# Swapping side chains on a minibinder for adenosylcobinamide kinase

The target was adenosylcobinamide kinase from Cyanophyceae.

Target sequence: MSAVSTSTLGSDRAIILVTGPASSGKSEFAEAIAHQSPYSVTYVATAQTNPEDAEWQAKIAAHQARRPATWQTTHIPLALGEFMATTRANHCYLIDALGTWVANDLESLDEDWSTRVELFVNALNDCPGQIIIVAEEVGWGLVPPYPLGRLFRDRLGRLTQQVSGVATQVYLVTGGYALPLHKLGIPVG

Starting binder: QSLEEVLERFIDLLEEIKERIREKGGDDPESREKIAAIESAIENIPEMSVGQFIHLLLFVQEDVDEEEVARFFQILDLHAELRRREEEEEEQ

A model of the two together, with the target as the first chain:
């Protein structure tokens, strides 16, 4: 067994956050964790879908070919908190990804966004099963000078910190390694 | 200034990114997926939301530099502002 699979899903309940930059392998690492679950897996895609878009369908098929045939896929572009409230014990959920979820609702007022985040984080904290969450690292080198870019970075950063606060494990995938931040780091919240 | 002009600026930027991906990656599967996503966005650009634009940026973010990210958000902010003005005019 690989080191990633030996102790990562060692209990019936887990909240695992996987972060990293583009092309880091973070989605592959999160999928490897989910593959080791003894339970049924539901892949929770946050991307908006257009069922009539052939290129989207081809992309979905390619991802499904990589994933085991027994995994279910569901598309939850906005209602993650409501979805998390329906999750079950003895089941594994892979949420891919938080950055896309933030982008889907970026034009909402801060109050409405804060309410949506609170619903999600509270539901996540109460989940009885195994939850694996992928979050993009979007620390672009310069602060974007434009309001929507700054809002996106700020909302994703705050959401990621809130999820880290309820996560049982946090990984940063970079440089060909998955770093267990929950073992190496000092919590900042 | 007009919504149409702003969308053309998006198209120009996306074409630049697409050409760089093609030049660097050729026909590899990852490059083909990125190019297909960009082509789909261009075909549907009048219908794309702020979220879909950002989703596309996230999908190709390793293929853009800091200047292109700034241009992307400059155009996106202007697009959102122009759409808001249009909605206000329709409400009278």
């Amino acid at each position: 067994m690989s080191a990633v699979s030996t102790s990562t899903l060692g209990s019936d309940r887990a909240i695992i956050l996987v972060t990293g930059p583009a092309s880091s392998g973070k989605s592959e690492f999160a999928e490897a964790i989910a593959h080791q679950s003894p339970y049924s897996v539901t892949y929770v895609a946050t991307a908006q879908t257009n069922p009539e878009d052939a290129e989207w369908q081809a992309k979905i098929a390619a991802h499904q070919a990589r994933r085991p045939a027994t995994w279910q896929t569901t598309h939850i572009p906005l209602a993650l908190g409501e979805f998390m409230a329906t999750t079950r014990a003895n089941h594994c959920y892979l949420i891919d990804a938080l950055g896309t979820w933030v982008a889907n609702d970026l034009e909402s007022l801060d109050e409405d966004w804060s309410t949506r985040v609170e619903l999600f984080v509270n539901a996540l904290n109460d989940c009885p099963g195994q939850i694996i969450i992928v979050a993009e690292e979007v620390g672009w080198g310069l602060v974007p000078p434009y309001p929507l870019g700054r809002l996106f970075r700020d909302r994703l950063g705050r959401l990621t910190q809130q999820v880290s606060g309820v996560a049982t494990q946090v990984y940063l995938v970079t440089g060909g390694y998955a770093l267990p931040l929950h073992k190496l780091g000092i919590p900042v919240g | 200034q007009s919504l149409e002009e702003v969308l053309e600026r998006f198209i120009d930027l996306l074409e630049e990114i697409k050409e760089r991906i093609r030049e660097k990656g050729g026909d590899d599967p990852e490059s083909r997926e990125k190019i297909a996503a960009i082509e789909s966005a261009i075909e549907n650009i009048p219908e794309m939301s702020v979220g879909q634009f950002i989703h596309l940026l996230l999908f190709v973010q390793e293929d853009v530099d800091e200047e292109e990210v700034a241009r992307f958000f400059q155009i996106l902010d202007l697009h959102a502002e122009l759409r808001r003005r249009e909605e206000e005019e329709e409400e009278q």

Every structure and binding outcome here was predicted by computer, and none was measured.

## 1. E33R and L76M

The variant with E33R and L76M was predicted to bind far worse than the template, meaning the best design so far, here the starting binder. Position 33, in binder helix 2, had no lasting contact either way. In helix 4, methionine lay against target L148 as leucine had. Binder L57, V69 and F73 all lost target W140, though the swapped residues' own contacts did not explain why.

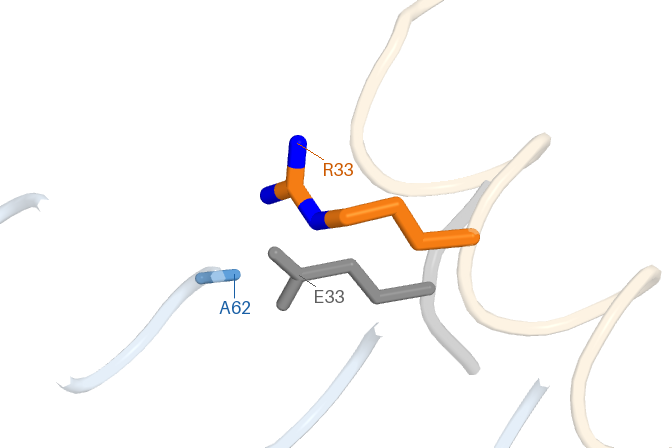
E33R is shown near target A62, with the old side chain gray, the new one orange and the target's residues blue. The close-ups each come from a single predicted structure, whose polar contacts are dashed; the discussion ignores those that don't recur across predictions.

## 2. H55W, Q61M and F73M

Next came H55W, Q61M and F73M, and the predicted call was sharply reduced binding. In helix 3, the bulky W55 left target A47 and T100 for W56 and Q57, while M61 could not keep glutamine's hydrogen bond to target W140. In helix 4, F73 had nestled among target W140, Y146, L148 and G149, but methionine only grazed G149 and F152. The binder shifted, perhaps because several anchors changed at once.

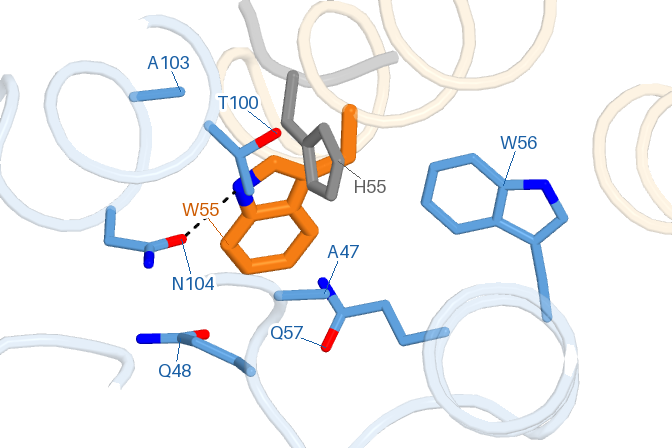
H55W is shown with target A47, W56, Q57 and T100.

## 3. G51I and A80Q

For binding, G51I with A80Q was predicted to be detrimental. G51, in helix 3, had skimmed target A103 and N104, whereas isoleucine pressed on L106 and E107, displacing binder V50 from them. Q80, in helix 4, reached target Y146. The binder moved, suggesting that a branched side chain at 51 was hard to accommodate.

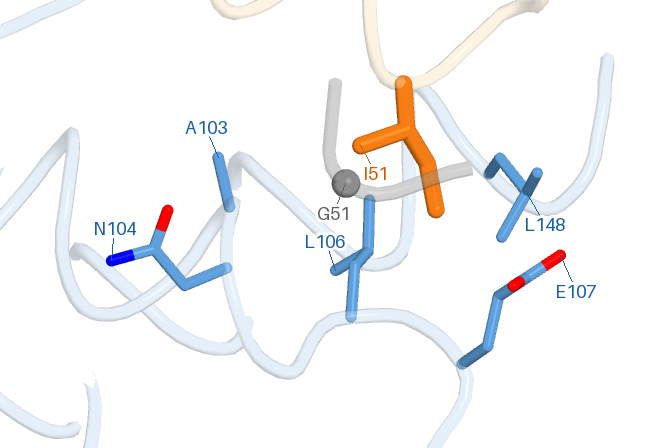
G51I is shown with target A103, N104, L106 and E107.

## 4. I54L and E62T

With I54L and E62T, modelled binding was likely worse than the template's. In helix 3, leucine kept target A103 but traded F152 for L106, a reminder that isomers fill space differently. In the loop after that helix, threonine rested on target A22 and gave up glutamate's hydrogen bond to S23. Either loss could have mattered.

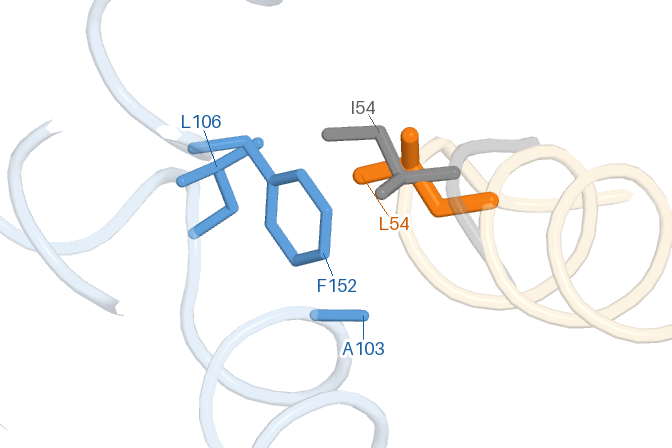
I54L is shown with target A103, L106 and F152.

## 5. G51S and L57G

G51S and L57G, both in helix 3, drew a prediction of greatly reduced binding. Serine added a hydrogen bond to the backbone of target A103, but G57 had no side chain to lay against target W140. Binder V50 and H55 also lost contacts. Glycine tends to destabilize helices, which may have contributed.

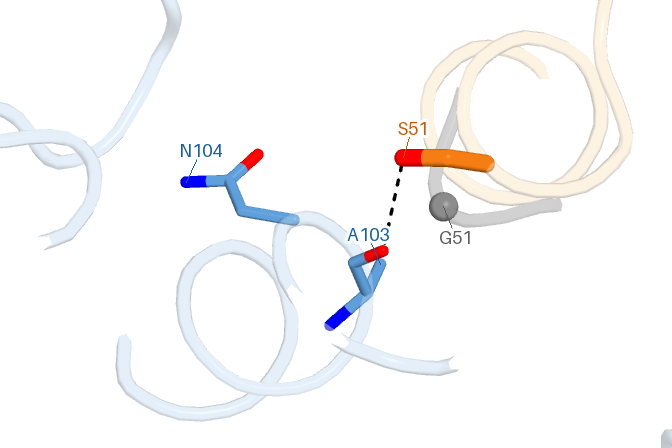
G51S is shown with target A103 and N104.

## 6. F59E and A70L

The pair F59E and A70L was computed to be about neutral for binding. Position 59, in helix 3, held no steady contact before or after. In helix 4, leucine settled on target P144 and P145, where alanine had only brushed P145 and Y146. That added nonpolar contact brought no evident net gain, and the template stayed.

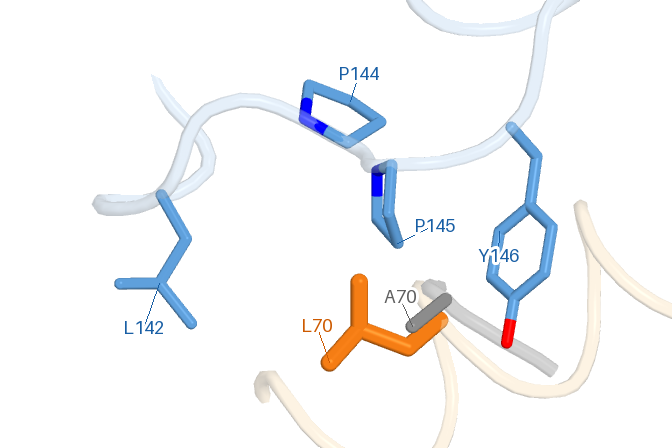
A70L is shown with target P144, P145 and Y146.

## 7. G51A and F73W

The variant with G51A and F73W was predicted to bind better than the template. A51 touched target T49, A103 and N104 only lightly, and alanine favors a helix more than glycine does. W73 kept target Y146, L148 and G149 and exchanged W140 for F152, its larger ring plausibly suiting this hydrophobic patch. Binder H55 gained hydrogen bonds to target N104 and the T100 backbone.

Binder L57 also left target W140, so losing that contact was not always costly. Neither swap could take sole credit, and both entered the new template.

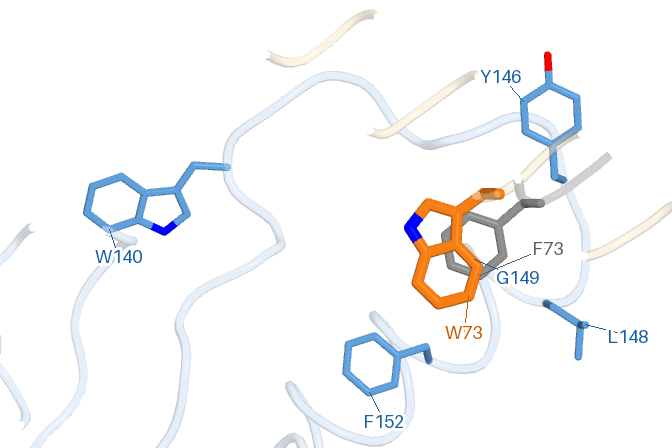
F73W is shown with target W140, Y146, L148, G149 and F152.

## 8. E43R and Q74E

For E43R and Q74E, the predicted call was essentially unchanged binding. R43, in helix 2, formed a salt bridge with target E55 where glutamate had made no stable contact. E74, in helix 4, leaned on target Y146 as glutamine had. Exposed salt bridges often gain little over contact with water, which may explain the result. Neither swap was kept.

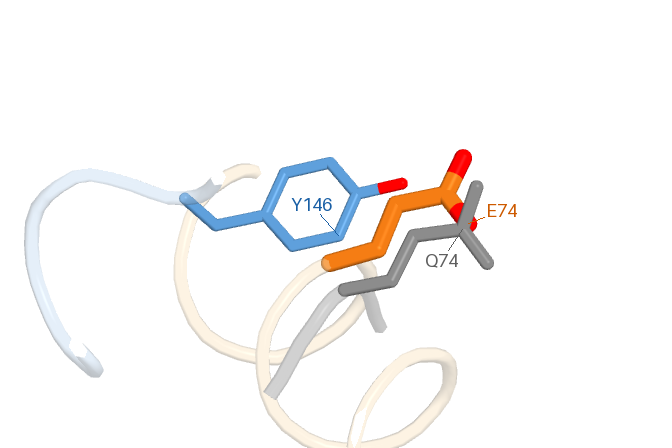
Q74E is shown with target Y146.

## 9. I54L, F59Y and E62N

Together, I54L, F59Y and E62N were modelled as detrimental to binding. L54 again exchanged target F152 for L106. In this template F59 lay on target I60 and H63, and tyrosine added Q64. N62 hydrogen-bonded to target S23, including its backbone, while binder H55 lost its bond to the T100 backbone. The recurring loss of F152 cast suspicion on I54L, although it never appeared without a swap at 62.

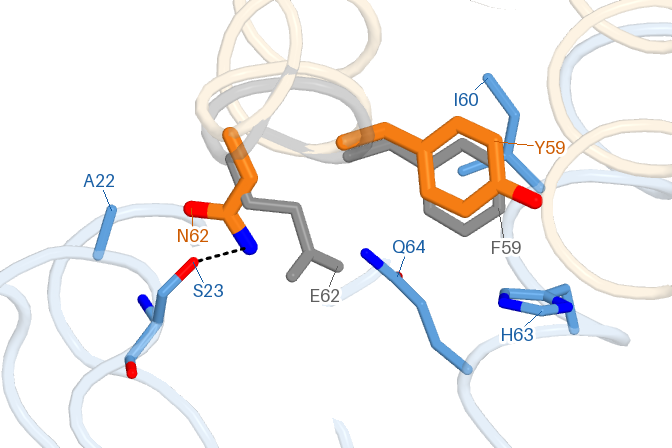
E62N and F59Y are shown with target A22, S23, I60, H63 and Q64.

## 10. A37K, F59Q and Q61F

Predicted binding with A37K, F59Q and Q61F fell below the template's. K37, in helix 2, glanced off target Q64 instead of I60, and F61 sat on target A22 as glutamine had. Q59 lost target I60 and H63, and binder L58 came off target T100. Removing the ring at 59 may have cost more now that it had partners, which it lacked when F59E was tried.

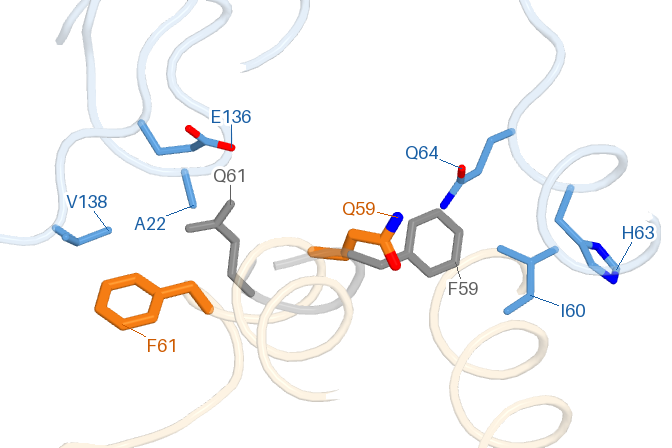
Q61F and F59Q are shown with target A22, I60 and H63.

## 11. V50K, A51L and E62L

V50K, A51L and E62L brought a prediction of steeply reduced binding. The binder could not be placed reliably, so there were no new contacts to read. In the template, V50 had rested on target E107, A51 had sat close to A103 and N104, and E62 had hydrogen-bonded to S23. Crowding at 51 and a side chain unable to hydrogen-bond at 62 were both plausible causes.

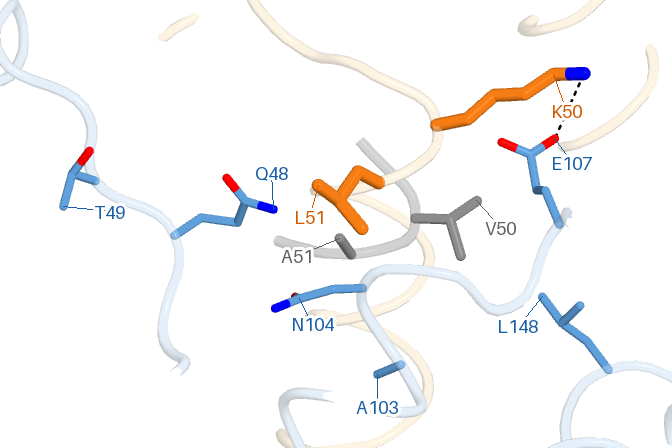
A51L and V50K are shown with target A103, N104 and E107.

## 12. A51I, E62K and E66R

The combination of A51I, E62K and E66R was predicted to be highly detrimental to binding. I51 pushed against target N104, while binder V50 lost target E107 and binder H55 lost target A47 and the T100 backbone bond. K62 merely brushed target S23, and R66, in helix 4, made only faint contact around target G141. Once more, bulk at 51 coincided with its neighbors losing their hold.

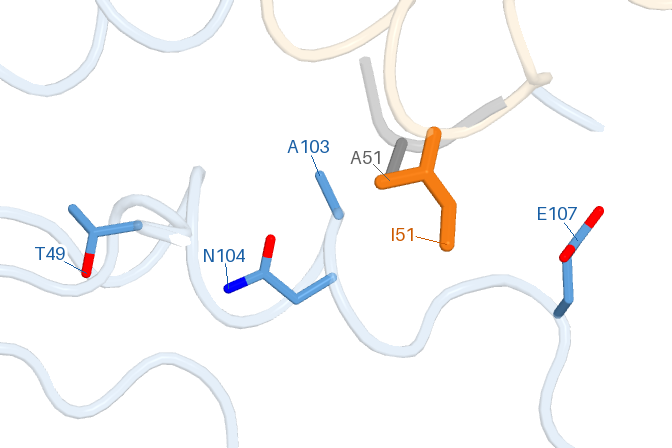
A51I is shown with target T49, A103, N104 and E107.

## 13. E47S, Q52L and E62S

With E47S, Q52L and E62S, modelled binding was likely better than the template's. At the end of helix 2, S47 hydrogen-bonded to target N50, where glutamate had found no steady partner. In helix 3, L52 gave up glutamine's bond to target D53 and lay against Q48 and N50. Binder S40 and N44 now bonded to D53 instead, and S62 kept the bond to target S23.

Removing a negative charge near this acidic target loop may have helped helix 2 settle, though no swap was isolated. All three joined the template.

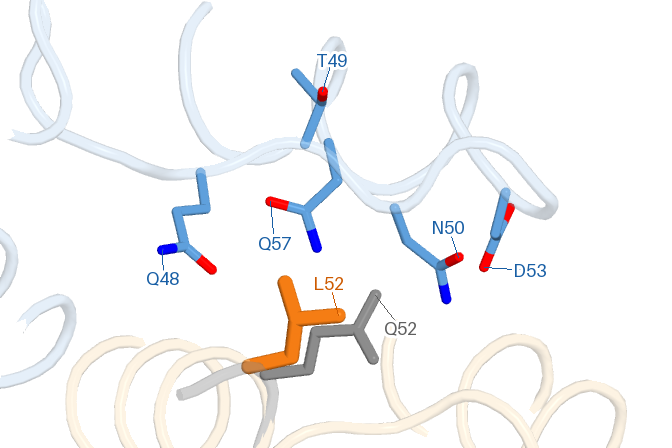
Q52L is shown with target Q48, N50 and D53.

## 14. E30D and D63S

The predicted call on E30D and D63S was no real change in binding. Shortening residue 30, in helix 2, removed a faint touch on target H63, and binder loop residue 63 stayed free of the target. Binder R83 gained a salt bridge to target E107 while binder W73 lost target P144. The template stood.

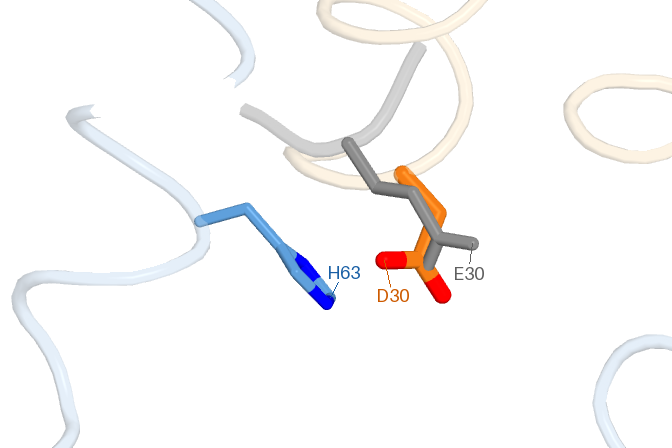
E30D is shown with target H63.

## 15. E33R, E43R and R83K

For binding, E33R, E43R and R83K were computed to be roughly neutral, and they were not kept. E33 had by now been hydrogen-bonding to target H63, a contact that arginine lost. Positions 43 and 83, the latter in helix 4, had no steady partners either way. This tolerance of E33R hinted that L76M drove the first variant's drop, although the templates differed.

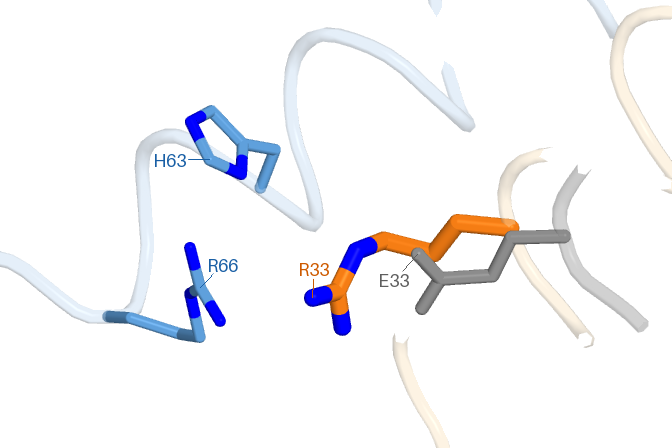
E33R is shown with target H63 and R66.

## 16. E30D and E33R

Predicted binding with E30D and E33R was about equal to the template's, which stayed in place. D30 fell away from target H63, and R33 only grazed it. Binder F59 also left that histidine, and binder S47 lost its bond to target N50. These contacts appeared dispensable.

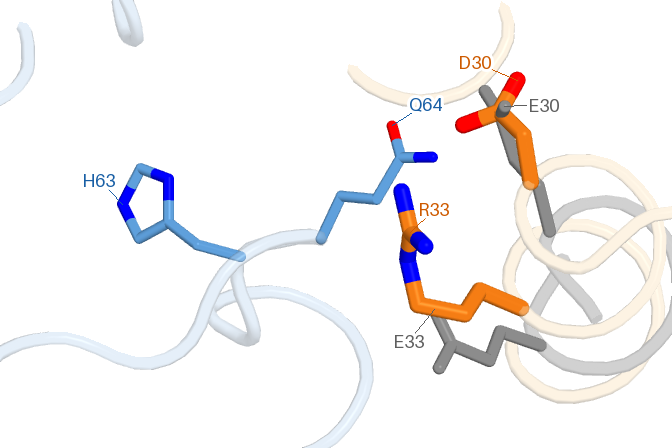
E33R and E30D are shown with target H63 and Q64.

## 17. E30K and E33V

E30K and E33V were predicted to do little to binding and were dropped. K30 had no steady partner, while V33 rested on target H63 without glutamate's hydrogen bond. Binder N44 lost target D53 and binder S47 lost target N50, suggesting that neither polar link was essential.

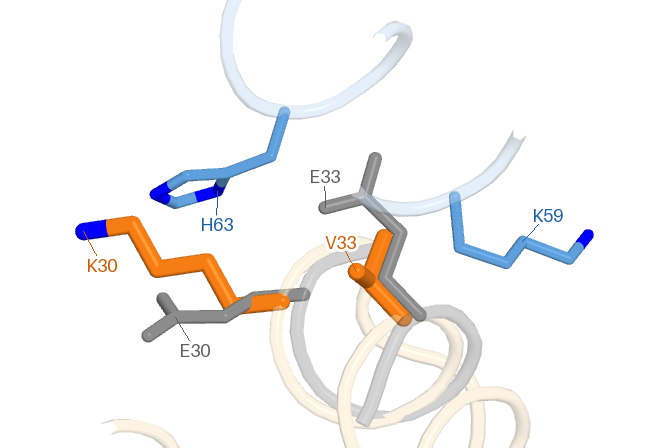
E33V and E30K are shown with target K59 and H63.

## 18. D28T, E30D and Q74E

The set D28T, E30D and Q74E was modelled as about neutral for binding and was not kept. Binder loop residue 28 stayed clear of the target, D30 lost the light touch on target H63, and E74 again lay on target Y146. That packing seemed indifferent to the added charge.

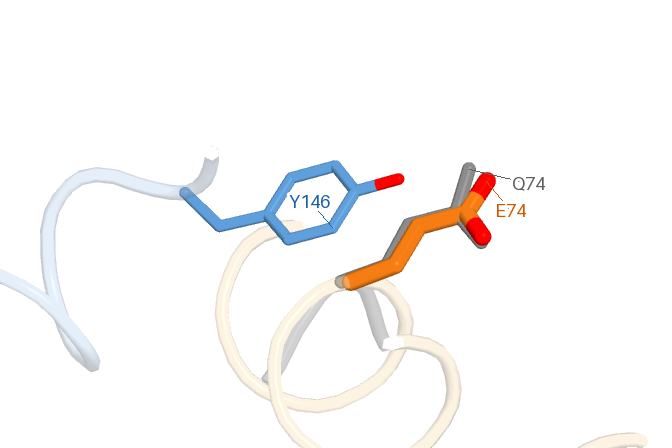
Q74E is shown with target Y146.

## What the predictions favor for this target

The best design was variant 13, carrying E47S, G51A, Q52L, E62S and F73W. It had a confidently modelled interface and was predicted to bind better than the starting binder.

Final binder: QSLEEVLERFIDLLEEIKERIREKGGDDPESREKIAAIESAIENIPSMSVALFIHLLLFVQSDVDEEEVARFWQILDLHAELRRREEEEEEQ

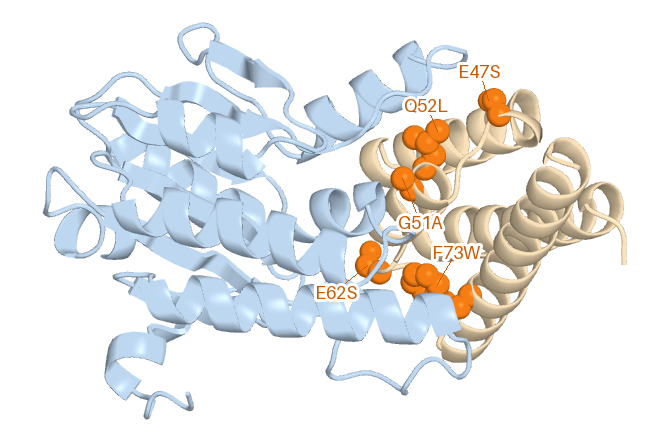
The whole final complex is shown with the target pale blue, the binder pale orange and the side chains that differ from the start as orange spheres.

The swaps came in groups, so preferences at single positions remain inferences. The predictions favored a hydrophobic core across binder helices 3 and 4: a large aromatic at 73 against target Y146, L148 and F152, isoleucine at 54 and leucine at 58 reaching F152, and leucine at 76 on L148. Around it, binder H55 bonded to target N104, and binder D77 to the L148 backbone.

They also favored alanine at binder position 51, leucine at 52 against target Q48 and N50, and phenylalanine at 59 against target I60. Small polar serines suited 47, beside target N50, and 62, beside target S23. Positions 28, 30, 33, 43, 63, 74 and 83 tolerated change with little predicted effect on later templates.

The predictions argued against bulk at 51 or 55, glycine at 57, leucine at 54 and methionine at 73 or 76, and they gave little reward for extra salt bridges at the rim.